The target is a type II toxin-antitoxin system RelE/ParE family toxin from Lactobacillus gasseri.

Target sequence: MSYLKKNCKKIIDRLDEFSAASNLSEIPSDPPPRCHPLTGNLNNKFAVDVSGNYRMIFEGYDKNDKLSIKKSEIVTIQIVAIDDYH

Starting nanobody, numbered sequentially along the chain: EVQLVESGGGLVQPGGSLRLSCAASGRTFNVLSMGWYRQAPGKGRELVAGILIVRGSAGYADSVKGRFTISRDNAKNTLYLQMNSLRPEDTAVYYCAFSTRLQLGFRGLRGDYWGQGTLVTVSS

Modelled complex:
């Protein structure tokens, strides 16, 4: 299912915020967007809020295209999922 | 998977115009940028024009600025390249590319999915 089509404006707002930042540390951890690392089986990923019920889950990469969990190193992202809160 | 199908290529005289289309189908939810590349005989692929989904901002190679316009129709999941004032050096196979990565700080396109290409020939 293409969640981008259904939640397009808020998803685009978050992506616009990413595009304007020099690295992930410039994206606020406070709501909104509440950018935060995930734990458990998603411990190498991050999330931001995109609605009251949905979040965007993504991976971050450094300038050498290597996976990173340090926000200040992250200059590229790849969306992994858009899912609901439970 | 994303499938990309280009159309609109053909033979045109110098100074003429063509409009290329790229129809996308499949799982496009992760696509963050789109673009057109071209490859002339004996040369590598070069970025011609790119567009970012988040702002609709477009970038162009210097050789096509003012002559080519990239645009998209989100409802039809289609990318366009309007090519005006065509020159013999624009002769190439043109490829549509979609990318699932977003570069912070507005970087160029990184193609993850590619079409088969459409030939544009500019010759008198």
């Amino acid at each position: 299912m293409s969640y981008l089509k259904k939640n397009c404006k808020k998803i685009i707002d978050r992506l616009d915020e990413f595009s304007a930042a020099s690295n992930l540390s410039e994206i606020p951890s406070d709501p909104p967007p509440r950018c935060h690392p995930l734990t458990g089986n998603l411990n190498n990923k991050f999330a931001v809020d995109v609605s009251g019920n949905y979040r965007m889950i993504f991976e971050g990469y450094d300038k050498n295209d290597k996976l990173s969990i340090k926000k200040s190193e992250i200059v590229t992202i790849q969306i992994v999922a858009i899912d609901d809160y439970h | 998977e994303v499938q990309l199908v280009e159309s609109g290529g053909g033979l045109v005289q110098p100074g003429g115009s063509l409009r290329l289309s790229c129809a996308a189908s499949g799982r496009t939810f992760n696509v963050l940028s789109m673009g057109w590349y071209r490859q002339a005989p004996g040369k590598g692929r070069e970025l011609v024009a790119g567009i970012l989904i988040v702002r609709g901002s477009a970038g162009y190679a210097d050789s096509v600025k003012g002559r080519f316009t990239i645009s998209r129709d989100n409802a039809k999941n289609t990318l366009y390249l309007q090519m005006n004032s065509l020159r013999p050096e624009d002769t190439a196979v043109y490829y549509c590319a979609f990318s699932t990565r977003l570069q912070l700080g507005f970087r160029g396109l990184r193609g993850d999915y590619w079409g088969q290409g459409t030939l544009v020939t500019v010759s008198s």

All structures here are predicted, and every change in binding is a computational model's judgment of them, not a measurement.

## Round 1: positions 55 and 106

Changing the binder's Arg55 to Thr in CDR2 and Phe106 to Tyr in CDR3 leaves predicted affinity about the same. Position 55 trades a salt bridge with target Asp16 for contact with Ile12 on the same helix, while Tyr106 only grazes target Ser19, where Phe rested. The salt bridge appears dispensable. The starting design remains the incumbent, the best so far.

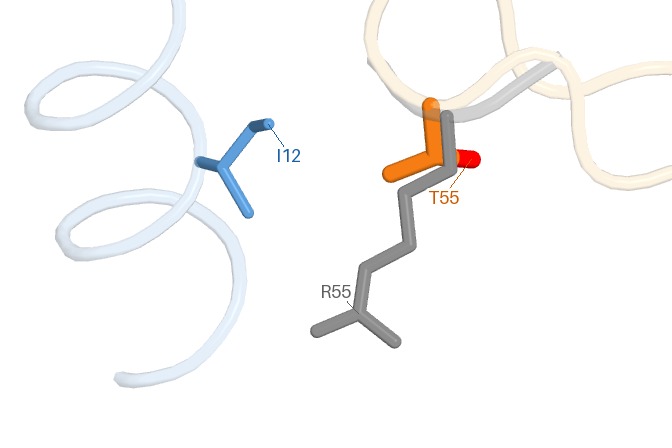
Arg55 to Thr near target Ile12, with the old binder laid onto the new pose, the old side chain gray, the new one orange and target residues blue. Throughout, dashed lines are the polar contacts of just the one model drawn; the text goes by what most predictions agree on, which may be fewer bonds.

## Round 2: positions 54 and 57

Val54 to Ser with Ser57 to Ala, both in CDR2, is predicted to improve binding. Val54 lay against target Leu15, whereas Ser54 touches Ile12 and hydrogen-bonds to Asp16. Position 57 has no steady contact either way, so the hydroxyl meeting an acid is the likelier cause, though it is not tested alone. Both substitutions are kept.

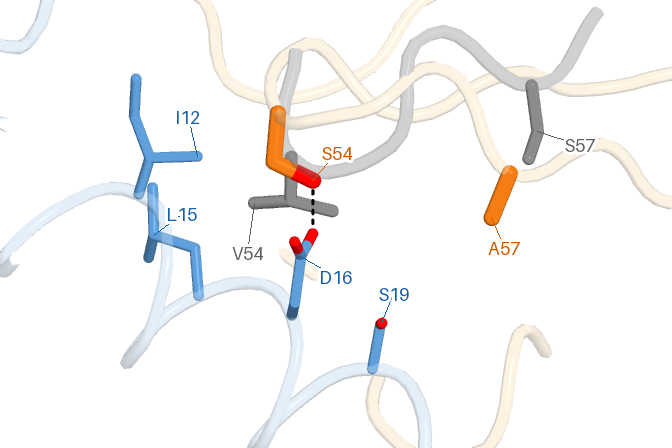
Val54 to Ser and Ser57 to Ala, with target Ile12, Leu15, Asp16 and Ser19.

## Round 3: positions 102 and 106

With Leu102 to Ile and Phe106 to Ile in CDR3, the nanobody is a poorer predicted binder. In the incumbent, Leu102 nestles among target Leu15, Phe18 and Ile77 and pairs its backbone with Ile77, while Phe106 skims Ser19. The variant cannot be placed reliably, so contacts do not explain the loss. It is dropped.

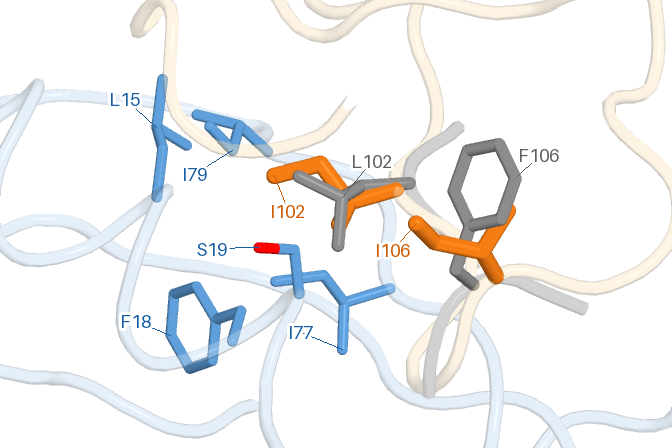
Leu102 to Ile and Phe106 to Ile, with target Leu15, Phe18, Ser19 and Ile77.

## Round 4: positions 30 and 104

Asn30 to Thr in CDR1 and Leu104 to Met in CDR3 have no clear predicted effect. Position 30 loses only a faint touch on target Tyr3. Leu104 fills a largely hydrophobic site formed by target Phe18, Ala21, Asn23, Leu24 and strand residues Val75 to Ile77. Met reaches part of it and keeps the backbone hydrogen bond to Val75, so a flexible nonpolar chain seems acceptable. The incumbent stays.

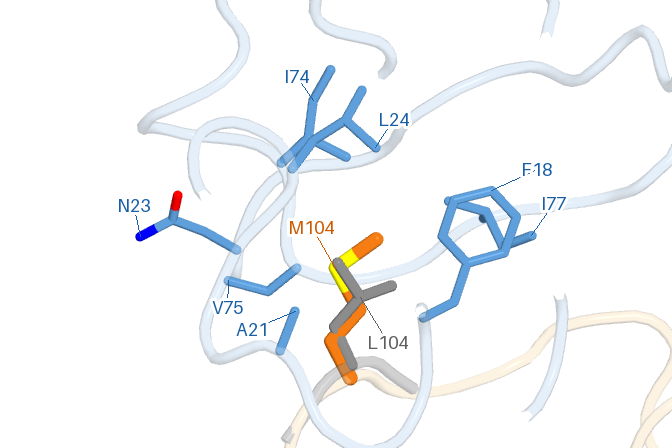
Leu104 to Met, with target Phe18, Asn23, Leu24 and Val75.

## Round 5: positions 29 and 55

The predicted effect of Phe29 to Gln in CDR1 plus Arg55 to Ile in CDR2 is negative. The incumbent's Phe29 makes a backbone hydrogen bond with target Tyr3, and its Arg55 forms salt bridges with Asp13 and Asp16, despite the like charge of nearby Lys9. No dependable pose emerges for the discarded variant. Since Thr55 was tolerated, losing the charge is an incomplete explanation.

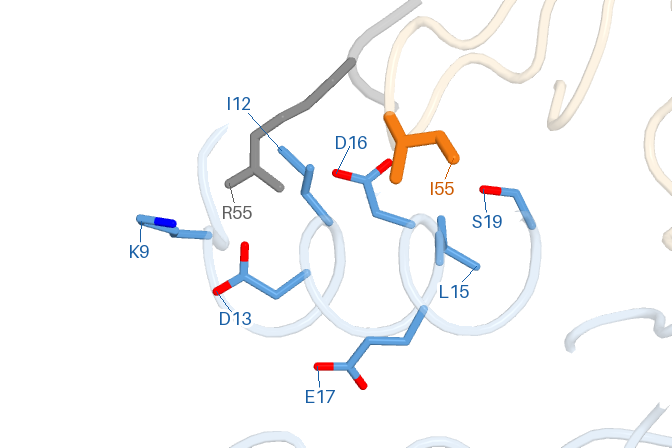
Arg55 to Ile, laid onto the earlier design's pose, with target Lys9, Ile12, Asp13 and Asp16.

## Round 6: positions 102 and 103

Leu102 to Ile and Gln103 to Ser, neighbors in CDR3, give a better predicted binder. Ile102 retains contact with target Leu15 and Ile77, including the backbone pairing. Ser103 gives up Gln's hydrogen bond to target Thr76, while binder Thr100 gains a backbone hydrogen bond to Gln78. The loop may settle better along the target strand. Both are carried forward, which suggests Ile102 alone does not account for round 3.

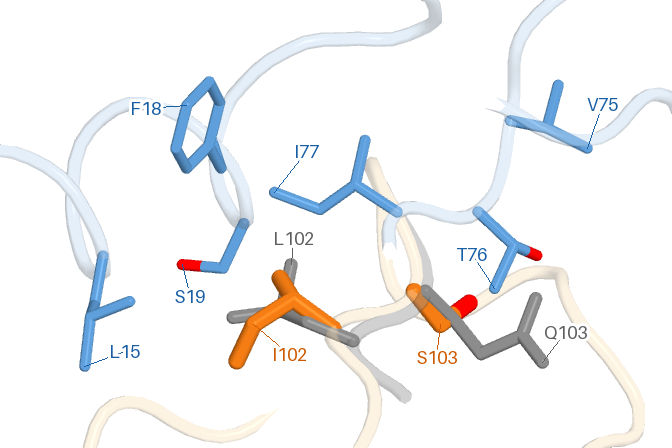
Leu102 to Ile and Gln103 to Ser, with target Leu15, Val75, Thr76 and Ile77.

## Round 7: positions 104 and 107

Predicted affinity is lower after Leu104 to Phe and Arg107 to Ile in CDR3. The ring keeps Leu's contacts and also reaches target Ser22 and Ile27. Ile107 leans on target Val75 but cannot reproduce Arg's hydrogen bonds to Ser22. Either crowding by the ring or the lost polar bonds could be responsible, and neither substitution is kept.

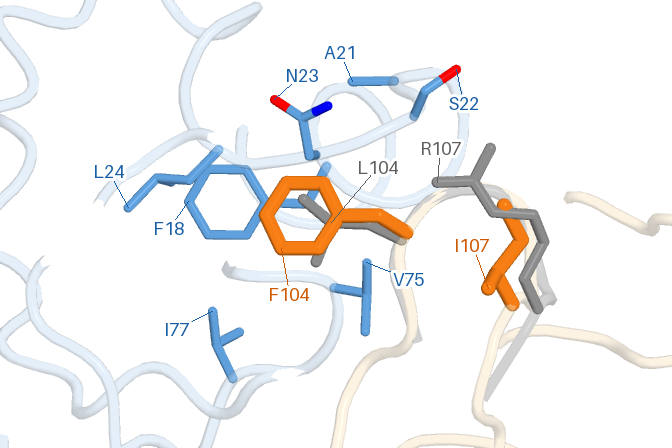
Leu104 to Phe and Arg107 to Ile, with target Phe18, Ser22, Leu24 and Val75.

## Round 8: positions 54 and 102

Ser54 to Glu in CDR2 with Ile102 to Arg in CDR3 is far less likely to bind, by the model. No trustworthy pose is found, but the incumbent suggests why: Arg would bring a charge against hydrophobic target Leu15 and Ile77, and Glu would replace a small residue beside Ile12, near acidic Asp16. The pair is rejected.

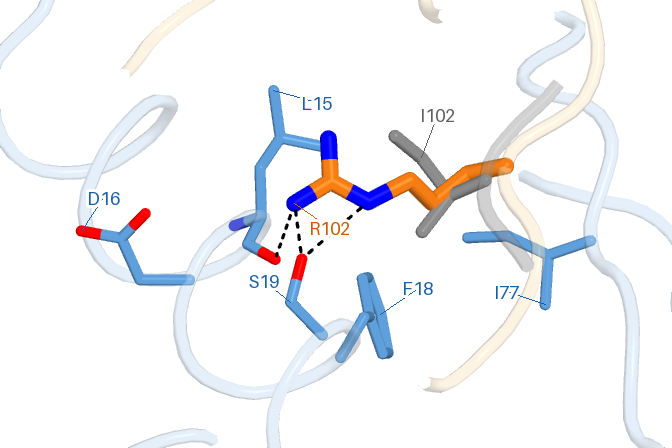
Ile102 to Arg, with target Leu15, Phe18 and Ile77.

## Round 9: positions 104 and 107

Leu104 to Asn and Arg107 to Tyr are predicted to impair binding. Asn104 hydrogen-bonds to the backbone of target Ala21 and Ser22 but abandons Phe18, Leu24 and Ile77. Tyr107 loses Ser22 and finds no steady partner. The pose shifts, and binder Thr100 and Arg101 lose hydrogen bonds to target Gln78. The new polar bonds apparently cannot repay these losses, so the incumbent stands.

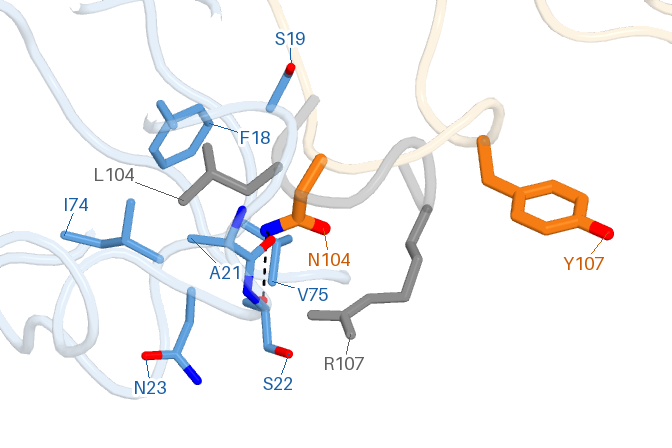
Leu104 to Asn and Arg107 to Tyr, with target Phe18, Ala21, Ser22 and Val75.

## Round 10: positions 100 and 104

Combining Thr100 to Asp with Leu104 to Phe in CDR3 yields a poorer predicted binder. Asp100 still hydrogen-bonds to target Gln78 but loses the backbone bond, and binder Arg101 lets go of Asp65 and Gln78. Phe104 again widens its contacts, and again the design is set aside. Touching more of the target need not mean fitting better, although Phe is never tested alone.

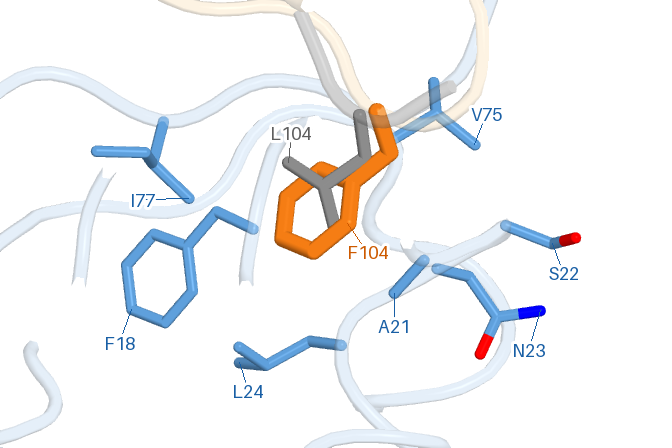
Leu104 to Phe, with target Phe18, Ser22, Leu24 and Ile77.

## Round 11: positions 33 and 111

For Ser33 to Gln in CDR1 and Gly111 to Ala in CDR3, the predicted effect is positive. Neither position contacts the target steadily, before or after, and the only gain is binder Leu52 reaching target Leu15. The contacts explain little, though Ala might stiffen the loop. This design becomes the incumbent.

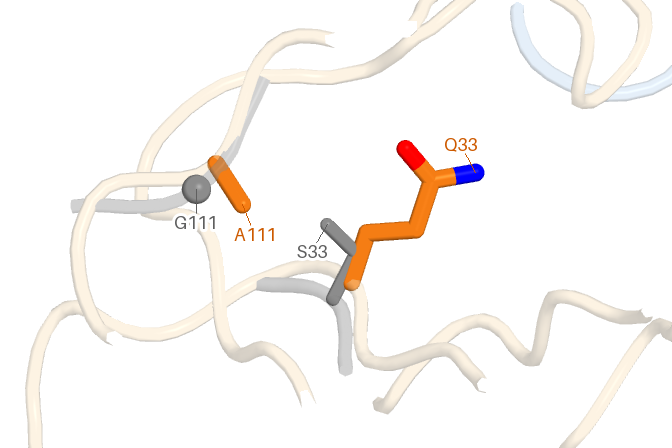
Ser33 to Gln and Gly111 to Ala, with no target residue close enough to be drawn.

## Round 12: positions 55 and 101

Predicted binding hardly moves with Arg55 to Gly in CDR2 and Arg101 to Tyr in CDR3. Gly55 surrenders the salt bridges to target Asp13 and Asp16, but also removes a positive charge near Lys9. Tyr101 covers target Tyr61, Thr76 and Gln78 as Arg did, without the salt bridge to Asp65 or the hydrogen bond to Gln78. Covering this surface may matter more than charge. The incumbent is retained.

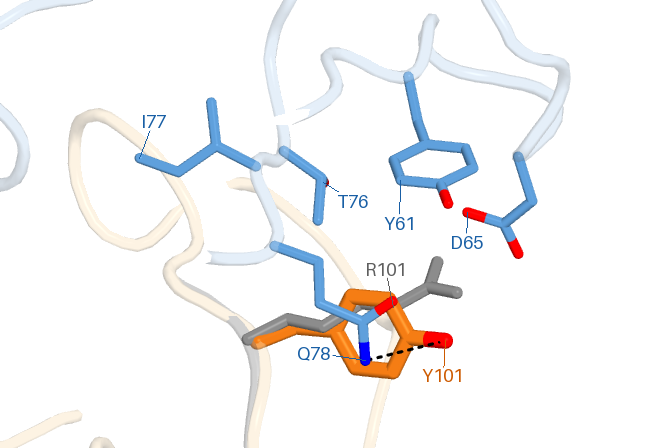
Arg101 to Tyr, with target Tyr61, Asp65, Thr76 and Gln78.

## Round 13: positions 104 and 110

Leu104 to Ala and Arg110 to Ser in CDR3 lower predicted affinity. Ala104 keeps the backbone bond to target Val75 but no longer reaches Asn23, Thr76 or Ile77. Ser110 reduces a salt bridge with target Asp65 to a hydrogen bond. That bridge also vanished in round 12 without evident cost, so an underfilled site at 104 is the likelier problem. Neither is adopted.

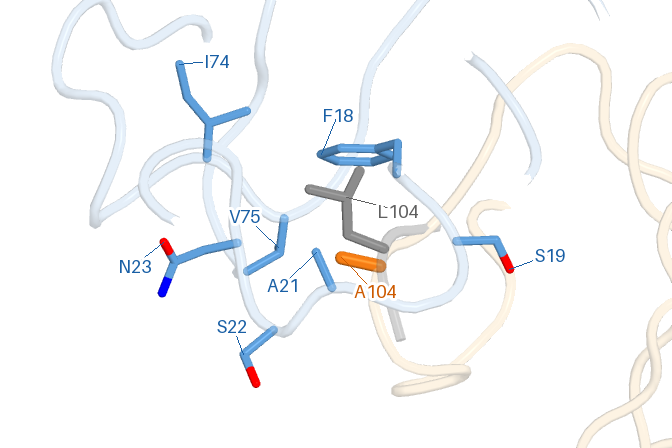
Leu104 to Ala, with target Phe18, Ser22, Asn23 and Val75.

## Round 14: positions 29 and 104

Phe29 to Ser in CDR1 with Leu104 to Pro in CDR3 is predicted to impair binding severely. Phe29 only brushes target Met1, whereas Leu104 pairs its backbone with Val75. Proline has no amide hydrogen to donate and restricts the backbone, so it probably disrupts that pairing. The variant has no reliable pose to confirm this and is dropped.

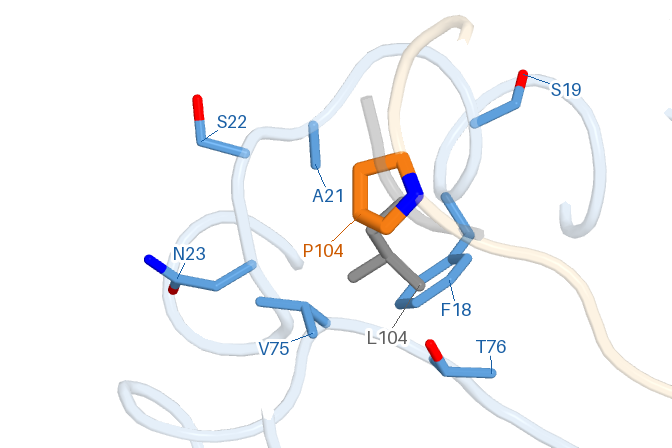
Leu104 to Pro, with target Phe18, Ala21, Val75 and Thr76.

## Round 15: positions 57 and 102

Ala57 to His in CDR2 and Ile102 to Phe in CDR3 make a much poorer predicted binder. Position 57 remains marginal to target Asp16 and Ser19. Phe102 keeps Ile's partners and adds Ser19, but its neighbors lose contacts: binder Thr100 with Gln78, Arg101 with Asp65, and Leu104 with Ile77. The ring may be too bulky for the loop to seat properly. The incumbent holds.

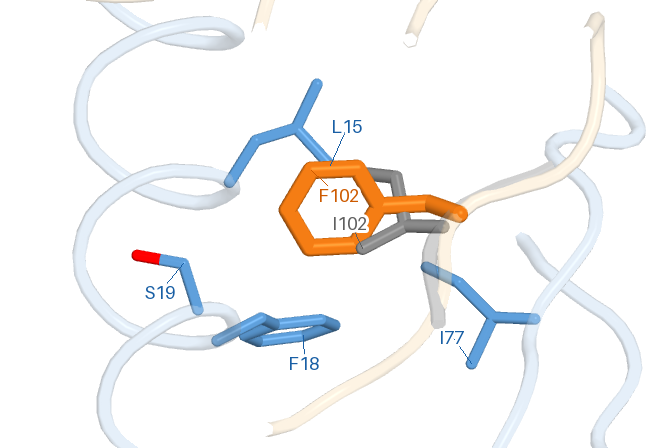
Ile102 to Phe, with target Leu15, Phe18, Ser19 and Ile77.

## Round 16: positions 52 and 55

With Leu52 to Asn and Arg55 to Ser in CDR2, predicted affinity is higher. Leu52 rested against target Leu15, Asp16 and Ser19, whereas Asn52 hydrogen-bonds to Asp16 and Ser19. Ser55 replaces Arg's salt bridges with a hydrogen bond to Asp16 and removes the charge near Lys9. Binder Gln33 now bonds to Ser19 too. Compact polar groups seem to suit this side of the helix, and both substitutions are kept.

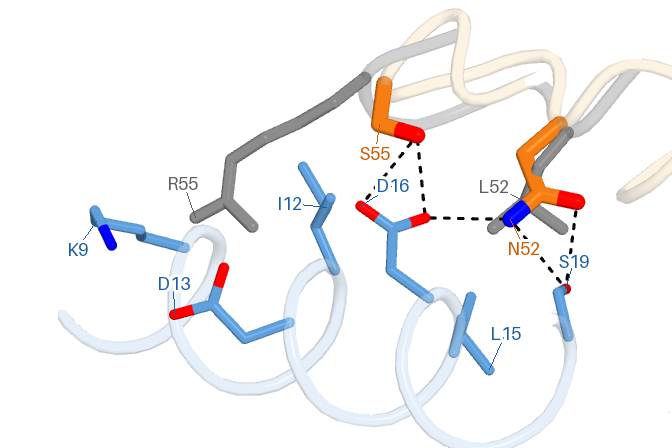
Leu52 to Asn and Arg55 to Ser, with target Lys9, Asp13, Asp16 and Ser19.

## Round 17: positions 102 and 103

By the model, Ile102 to Gly with Ser103 to Met in CDR3 is much less likely to bind. Ser103 makes only glancing contacts, while Ile102 fills the space among target Leu15, Phe18 and Ile77. Gly would empty that space and loosen the backbone, a plausible cause, though the variant cannot be placed with confidence. It is discarded.

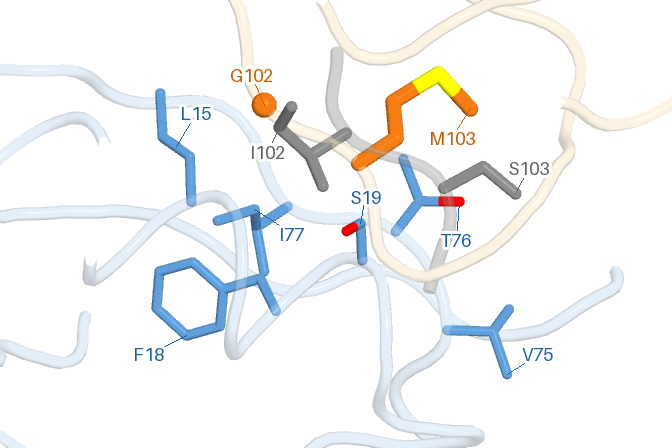
Ile102 to Gly and Ser103 to Met, with target Leu15, Phe18, Thr76 and Ile77.

## Round 18: positions 102 and 107

Ile102 to Thr and Arg107 to Phe in CDR3 have a strongly negative predicted effect. Thr branches like Ile but would put a hydroxyl among target Leu15, Phe18 and Ile77, and Phe cannot make Arg's hydrogen bond to the Ser22 backbone. Without a credible pose, both explanations remain inferences. The incumbent is unchanged.

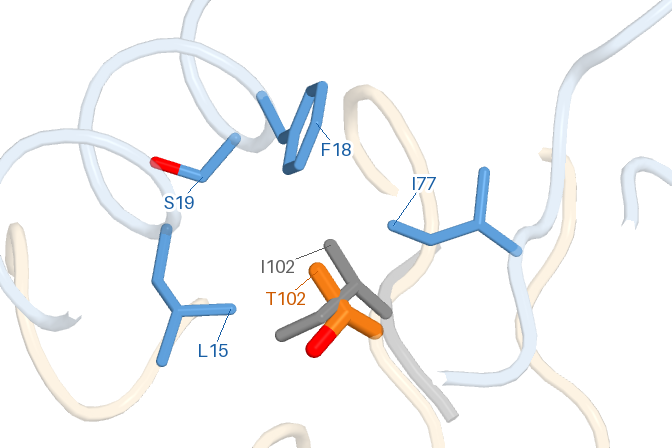
Ile102 to Thr, with target Leu15, Phe18 and Ile77.

## Round 19: positions 100 and 102

Predicted affinity is far lower with Thr100 to Ser and Ile102 to Ser in CDR3. Ser100 gains a hydrogen bond to target Gln78. Ser102 keeps the backbone pairing with Ile77 but loses Leu15 and Phe18, and the bonds from binder Gln33 to Ser19 and Asn52 to Asp16 disappear. Backbone pairing seems insufficient without a hydrophobic side chain, and the pair is rejected.

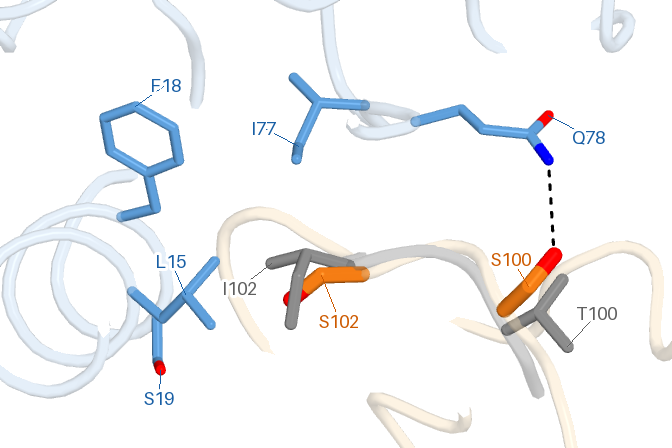
Ile102 to Ser and Thr100 to Ser, with target Leu15, Phe18, Ile77 and Gln78.

## The resulting design

The best design is the incumbent from round 16, a far better predicted binder than the start, with a confidently modelled interface. It carries Ser33 to Gln, Leu52 to Asn, Val54 to Ser, Arg55 to Ser, Ser57 to Ala, Leu102 to Ile, Gln103 to Ser and Gly111 to Ala.

Final sequence: EVQLVESGGGLVQPGGSLRLSCAASGRTFNVLQMGWYRQAPGKGRELVAGINISSGAAGYADSVKGRFTISRDNAKNTLYLQMNSLRPEDTAVYYCAFSTRISLGFRGLRADYWGQGTLVTVSS

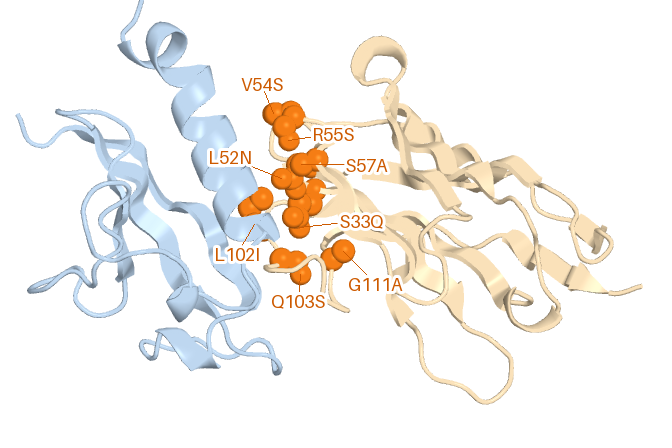
The whole final complex, with the target pale blue, the binder pale orange and side chains that differ from the start as orange spheres.

## What the target wants

The predictions favor a CDR3 that pairs its backbone with target Val75 and Ile77 and places medium-sized aliphatic side chains between strand and helix. Binder position 102 suits Ile or Leu, against target Leu15, Phe18 and Ile77. Position 104 suits Leu, with Met tolerated, against Phe18, Leu24 and Val75. Binder Gly105 continues the backbone bonding to Ser19 and Ala21.

At target Asp16 and Ser19, the predictions favor neutral hydrogen-bonding partners, here binder Gln33, Asn52 and Ser55, with a small Ser54 beside Ile12. Position 101 suits a large side chain, Arg or Tyr, across target Tyr61, Thr76 and Gln78. Arg107 near target Ser22 is worth retaining, while the salt bridges to Asp13, Asp16 and Asp65 appear negotiable.

Because substitutions come in pairs, single effects remain inferred. Still, the predictions consistently argue against aromatic, polar or very small residues at 102 and 104, against Arg at 102, and against Pro at 104.